User: How does an antibody hold a surface where acidic and basic side chains sit among exposed aromatics and backbone groups? My target is a lipocalin-like domain-containing protein from Cytophagales.

Target: MKRFYLAIFISFALLSGCKDDEPGKEEVQVNNLSKTWSLGADGYVMVNSQDISYDYSEFSIRFSDAGGDKVYYVTNGHYAFPAAIDTWNFTDQNFEEVVRHVDGTVMETNVENNTLTIRFNIPQPSNGKLQGGFGDFEFYLTEYK

Starting Fv: VH: EVKLVESEGGLVQPGSSMKFSCTASGFTFSNYWMAWVRQVPGKGLEWVANIYSNGANADYLDSLKSRFIISRDNAKNILYLQMSSLKSEDTATYYCARPHPPFSFEYWGQGTTLTVSS VL: DIVMTQSQKFMSTSVGDRVSVTCKASQNIKDELAWYQQKPGQSPKALIYSADSRASGVPDRFTGSGSGTDFTLTINNVQSEDLAYFCQQFLRSRATFGGGTKLEIK

The two are predicted to dock like this:
Amino acid sequence: MKRFYLAIFISFALLSGCKDDEPGKEEVQVNNLSKTWSLGADGYVMVNSQDISYDYSEFSIRFSDAGGDKVYYVTNGHYAFPAAIDTWNFTDQNFEEVVRHVDGTVMETNVENNTLTIRFNIPQPSNGKLQGGFGDFEFYLTEYK
Amino acid sequence: EVKLVESEGGLVQPGSSMKFSCTASGFTFSNYWMAWVRQVPGKGLEWVANIYSNGANADYLDSLKSRFIISRDNAKNILYLQMSSLKSEDTATYYCARPHPPFSFEYWGQGTTLTVSS
Amino acid sequence: DIVMTQSQKFMSTSVGDRVSVTCKASQNIKDELAWYQQKPGQSPKALIYSADSRASGVPDRFTGSGSGTDFTLTINNVQSEDLAYFCQQFLRSRATFGGGTKLEIK
Repeated sequence: MKRFYLAIFISFALLSGCKDDEPGKEEVQVNNLSKTWSLGADGYVMVNSQDISYDYSEFSIRFSDAGGDKVYYVTNGHYAFPAAIDTWNFTDQNFEEVVRHVDGTVMETNVENNTLTIRFNIPQPSNGKLQGGFGDFEFYLTEYK
Repeated sequence: EVKLVESEGGLVQPGSSMKFSCTASGFTFSNYWMAWVRQVPGKGLEWVANIYSNGANADYLDSLKSRFIISRDNAKNILYLQMSSLKSEDTATYYCARPHPPFSFEYWGQGTTLTVSS
Repeated sequence: DIVMTQSQKFMSTSVGDRVSVTCKASQNIKDELAWYQQKPGQSPKALIYSADSRASGVPDRFTGSGSGTDFTLTINNVQSEDLAYFCQQFLRSRATFGGGTKLEIK
């Protein structure tokens, strides 16, 4: 009985205060992110510089702030994106670092034209087992239309 | 070719239970969100439920969540809808659907009709 | 829940005409709206994703526009038959649909 929407309400009012530096700067970056992104023909997924794109075939992520909440939706996220739906917010003045609620991971984002690069680290599990789900991830994505 | 094929519909009395299945082919079923959408005669479309690819996360139209259960068998490529305590207002054509990310619906089955009538 | 209103349940038109089907959301949904076509006896078919992006294989005589609360599907060169058009919002993964607009060919 997991309710996806309970996490959504946390980020609403407290995180909109970043607009005092540049009118519309956050809005521009939200709009740039708020698309559906997939690997496409040119995308890839790396962990620790090793290509693991095959495991993320049909991966997609959509960022959105419609309805006042910053949420993303994931298909085929595996262990890199443990929540299928999660809340997010910017953590920096350039609106390029995104924190996700499920585990507090900070993801560096870079949107250029029709591409999105996402970089983040998932630390090694405390139980010491290697499962192929930790390290320095890079998702290189293209807009899915 | 993506295909979604719902199981046979039926006529049941109020208070009955029924289970629909949807057999998927032409794509890697275990990688996708799946959904049920119904169409009530003379009315419009109504989303029923969705389920994440791993089967652990599901969400429902609030009025249905006490009576309807969505589930999936990724080994068999089958999506299920278990319906209990059926009412006349559950009379509809039920569609199995695969979402276009995030939750518009790109592929639909041909639909299966449930009639709940005394 | 977000209510999607298609105020025109029926619209009279002729083959070859240009028609605008409208949809209004009860709150700001930005561009998170899809349009569907349904032919009699068939399942719905997606036309437009994200307010203005045509689905694969959909001819360019179908154009989606709008954002926020007011959305329009413009159909150029209307074809024959009793076709229905539905809008759908997908905010927070909880879809709701408009009641539909049926074209009546005169």

Advisor: It has to match charges and replace the hydrogen bonds that water supplies. All structures and outcomes here are computed predictions, not laboratory measurements. Numbering runs sequentially along each chain, without an antibody scheme.

User: The first trial combines heavy-chain Y52F and N57Y with light-chain I29T and R92P. How does recognition respond?

Advisor: In CDR-L3, R92 forms a salt bridge with target D69 and hydrogen-bonds to G67 and Y73. Y52 rests against target A84, I29 grazes A66, and N57 has no steady partner. Predicted recognition suffers greatly, and no reliable pose emerges. Proline lacks both arginine's charge and a backbone NH, making it a plausible but unisolated cause.

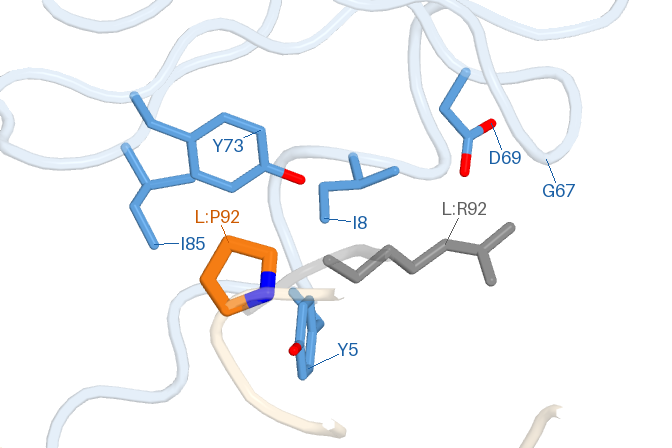
Light-chain R92P overlaid on the parent's pose, old side chain gray and new orange, with target residues including G67, D69 and Y73 blue. Each close-up shows one of several predicted models, with close polar atoms joined by dashes; the discussion ignores those that don't recur across predictions.

User: Is binding better or worse with heavy-chain F103I and light-chain N28Y?

Advisor: F103 in CDR-H3 lies against target Y73, while N28 has no lasting contact. Predicted binding is about equal, so the starting design remains the parent. I103 loses Y73, Y28 brushes target A66, and the pose shifts. New contacts with target T75 and N76 may offset those lost at V74 and S60.

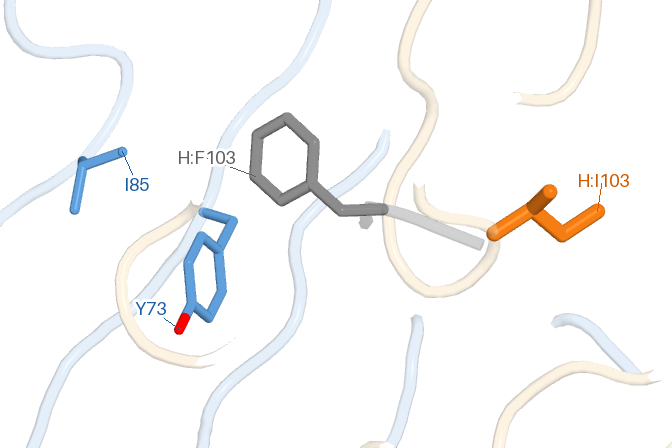
Heavy-chain F103I with target Y73 and I85.

User: Would heavy-chain A56D with light-chain E32F, S50W and R92W lose grip?

Advisor: E32 in CDR-L1 pairs with target R62 and hydrogen-bonds to S64, and R92 pairs with target D69. S50 skims target R62; A56 has no steady contact. Yes, the modelled grip loosens sharply. There is no dependable pose, but trading two salt bridges for bulky aromatics probably suits this polar patch poorly.

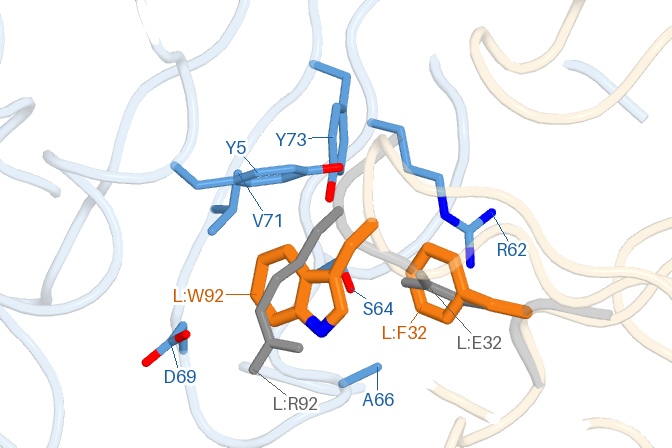
Light-chain R92W and E32F overlaid on the parent's pose, with target R62, S64 and D69.

User: How do heavy-chain Y32V and A58G with light-chain E32T and S93D affect recognition?

Advisor: Y32 in CDR-H1 hydrogen-bonds to target E58, E32 holds target R62 and S64, and S93 touches target Y73. A58 lacks a regular partner. Predicted recognition falls steeply, leaving no trustworthy pose. Valine cannot supply tyrosine's hydrogen bond, nor threonine glutamate's charge, so either could contribute.

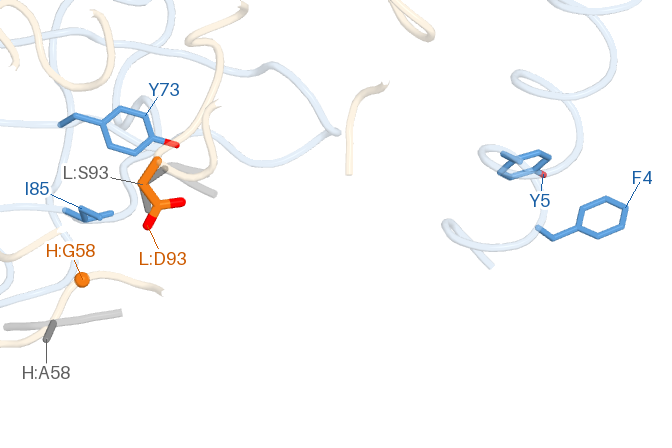
Light-chain S93D and heavy-chain A58G with target Y73 and I85.

User: Tell me whether heavy-chain Y52F and D59G with light-chain Q27P and S50T bind better or worse.

Advisor: Y52 meets target A84 and S50 grazes R62; the others make no steady contact. Much worse, by prediction, with no credible pose. Those few contacts don't explain so large a drop.

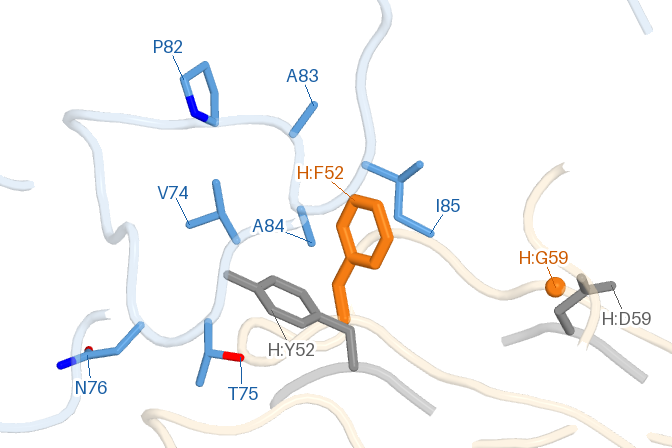
Heavy-chain Y52F and D59G with target N76, A84 and I85.

User: Would heavy-chain S53D and N57Y loosen the grip?

Advisor: Neither CDR-H2 residue steadily touches the target in the parent. No, the predicted grip tightens, and both swaps carry forward. D53 hydrogen-bonds to the backbone of target N76, while Y57 covers A84 and I85. Recruiting two idle positions probably extends the interface, though their shares can't be separated.

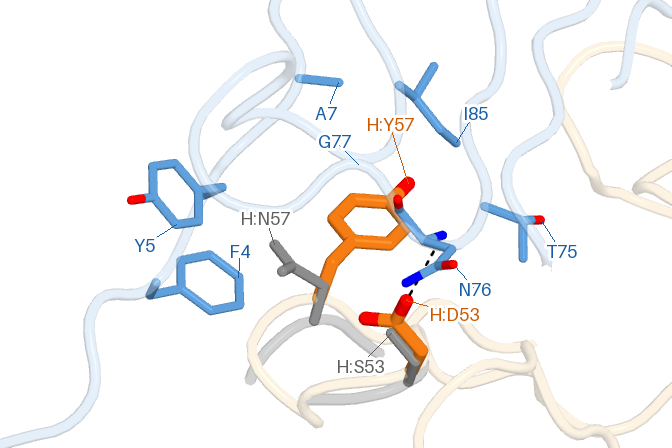
Heavy-chain N57Y and S53D with target T75, N76 and I85.

User: What happens to recognition with heavy-chain H100N and light-chain S53T?

Advisor: H100 in CDR-H3 leans on target Y144 and hydrogen-bonds to it, while S53 just reaches K145. Computed recognition suffers badly. Neither replacement keeps a steady contact, and contacts with target G77 and Y73 disappear elsewhere. Releasing Y144 may be the cost in this setting.

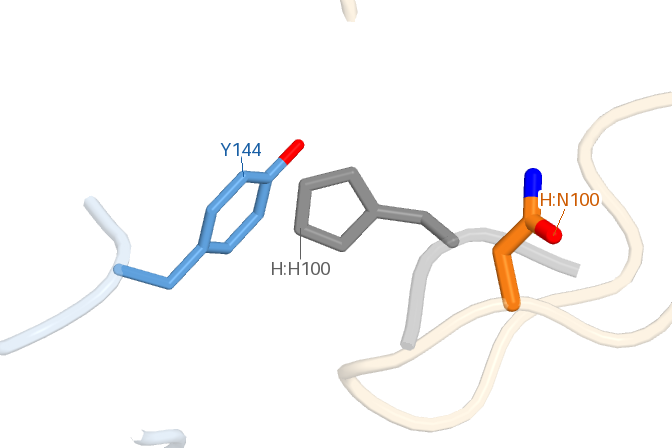
Heavy-chain H100N with target Y144.

User: Do heavy-chain N31A and light-chain E32N leave binding better or worse?

Advisor: This N31 touches target E58 and hydrogen-bonds to N76; E32 engages target R62, S64 and A66. Predicted binding is far worse, without a reliable pose. Every trial removing E32 has ended this way, suggesting its charge matters, although it never changes alone.

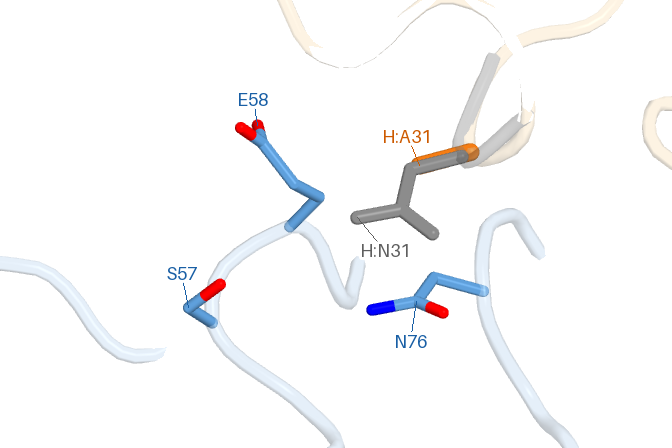
Heavy-chain N31A with target S57, E58 and N76.

User: If heavy-chain N31E and Y52E were made, would the grip slacken?

Advisor: N31 sits against target E58 and N76. In this parent, Y52 both touches target A84 and hydrogen-bonds to the G77 backbone. Yes, the expected grip is far looser. E31 makes only glancing contacts, and E52 keeps A84 but loses G77. Added negative charge near target E58 may be unwelcome.

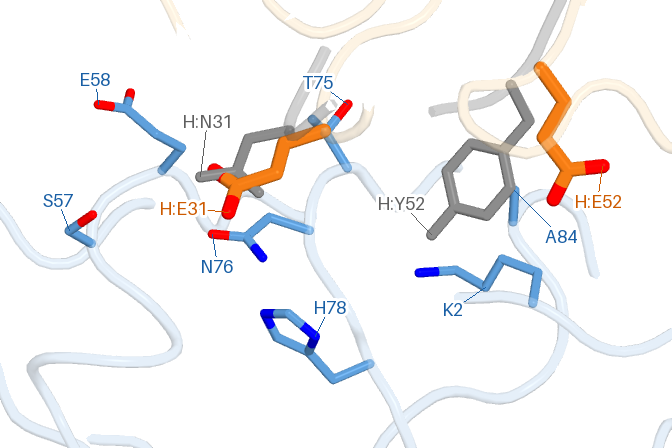
Heavy-chain Y52E and N31E with target E58, N76 and A84.

User: Help me understand recognition with heavy-chain N31S, Y52E and H100N plus light-chain R92N.

Advisor: The heavy-chain residues contact target E58 and N76, G77 and A84, and Y144, respectively; R92 holds target D69 and Y73. Predicted recognition suffers heavily. The heavy-chain replacements retain N76, A84 and Y144, but N92 only brushes Y73. The pose shifts, and light-chain contacts with target R62, S64 and A66 are lost. Removing the positive charge at 92 may unseat that side.

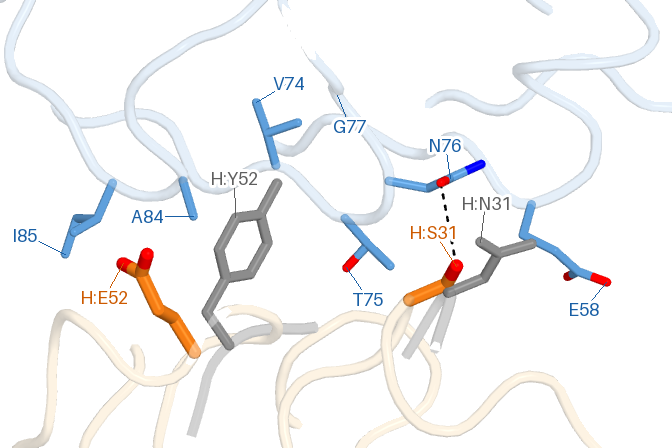
Heavy-chain Y52E and N31S with target E58, N76 and A84.

User: Is heavy-chain Y32H with light-chain R92K better or worse than the parent?

Advisor: Y32 hydrogen-bonds to target E58. R92 pairs with target D69 and bonds to Y73 through its own backbone. Better, the predictions say, and both swaps are kept. H32 preserves the E58 bond, and heavy-chain N31 adds another. K92 keeps the Y73 bond and touches target G67, though the salt bridge is absent here. The smaller histidine may let CDR-H1 settle around E58, but neither swap is tested alone.

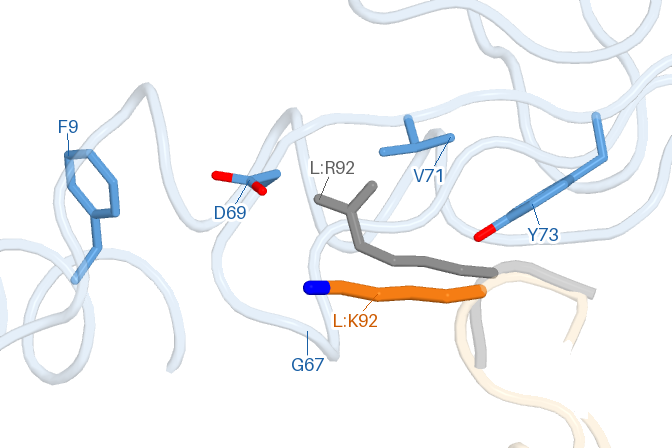
Light-chain R92K with target G67, D69 and Y73.

User: Would heavy-chain Y52F with light-chain Y49F lose grip?

Advisor: Y52 contacts target G77 and A84, while framework residue Y49 grazes K145. Yes, the modelled grip loosens. F49 still grazes K145, and F52 lies against target A84 and I85 without the G77 bond. Heavy-chain W33 loses its bond to target T75, and Y57 its contact with I85, so phenylalanine may disturb its neighbours.

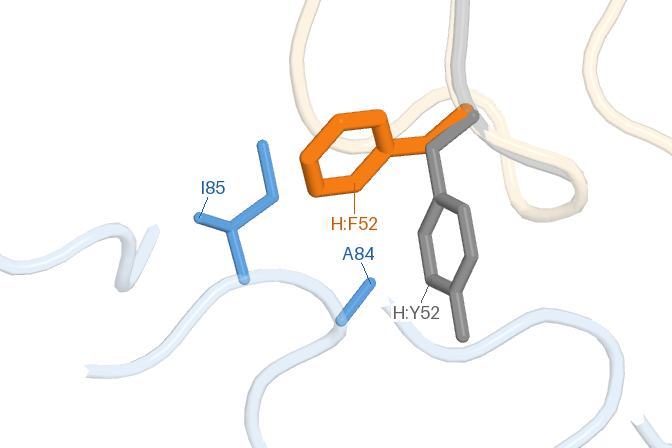
Heavy-chain Y52F with target A84 and I85, the parent overlaid on the new pose.

User: How does recognition fare with heavy-chain D53K and H100Y?

Advisor: D53 bonds to the target's N76 backbone; H100 touches target Y144 and bonds to the K145 backbone. Predicted recognition drops sharply. K53 merely skims target N76 and H78. Y100 stays against Y144, light-chain Y49 takes over K145, and bonds to target E58 and T75 vanish elsewhere. Lysine's inability to accept a hydrogen bond as aspartate does may contribute.

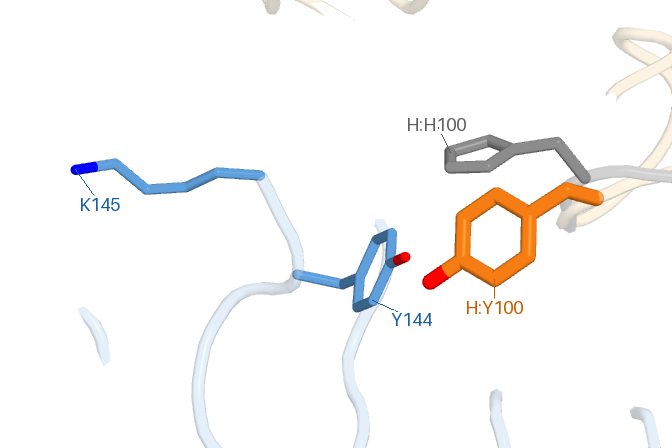
Heavy-chain H100Y with target Y144 and K145.

User: Tell me whether heavy-chain N31S, Y52N, H100N and P102A leave binding better or worse.

Advisor: N31 bonds to target E58 and N76, Y52 to G77, and H100 to K145, while P102 rests against target R62 and Y73. Predicted binding is better, and all four carry forward. S31, N52 and N100 shed those hydrogen bonds but touch target E58, A84 and Y144, respectively. The A102 backbone now bonds to R62, and light-chain N28 gains a backbone bond with target G67. Replacing proline may let CDR-H3 adjust, though that swap isn't isolated. N31S and H100N also appear in losing trials, so context seems to matter.

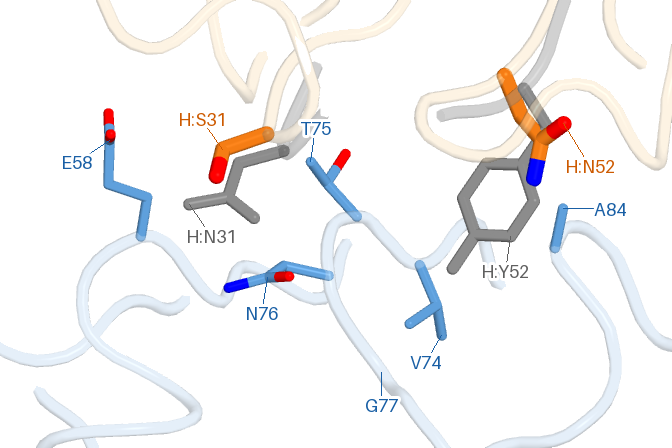
Heavy-chain N31S and Y52N with target E58, N76 and A84.

User: Which design is best overall, and what does this target want?

Advisor: That last variant, predicted to bind far better than the start. It carries heavy-chain N31S, Y32H, Y52N, S53D, N57Y, H100N and P102A, plus light-chain R92K.

Final Fv: VH: EVKLVESEGGLVQPGSSMKFSCTASGFTFSSHWMAWVRQVPGKGLEWVANINDNGAYADYLDSLKSRFIISRDNAKNILYLQMSSLKSEDTATYYCARPNPAFSFEYWGQGTTLTVSS VL: DIVMTQSQKFMSTSVGDRVSVTCKASQNIKDELAWYQQKPGQSPKALIYSADSRASGVPDRFTGSGSGTDFTLTINNVQSEDLAYFCQQFLKSRATFGGGTKLEIK

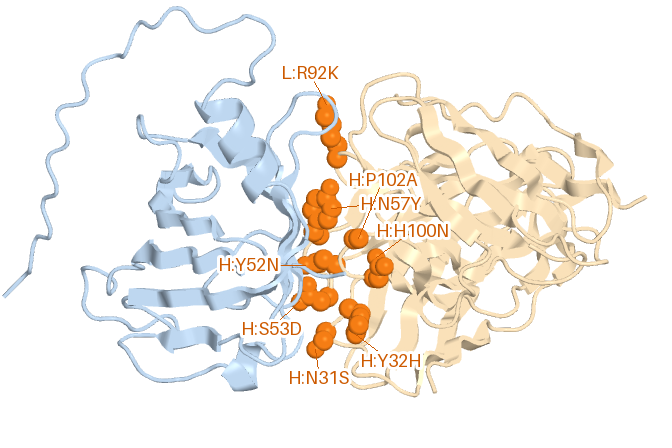
The final complex, target pale blue and binder pale orange, with side chains changed from the start as orange spheres.

On the light chain, the predictions favor complementary charges: E32 against target R62, K30 against D65, and lysine or arginine at 92 near D69.

On the heavy chain, they favor aromatic W33 and Y57 over the target's A84 and I85 patch, a hydrogen-bonding ring at 32 for target E58, and an acceptor at 53 for the N76 backbone. CDR-H3 lies across target Y144, S60, R62 and Y73, and smaller side chains at 31, 52, 100 and 102 work as a set.

They discourage neutralizing light-chain 32 or 92, and placing phenylalanine or glutamate at heavy-chain 52 or lysine at heavy-chain 53, although each warning rests on combined swaps.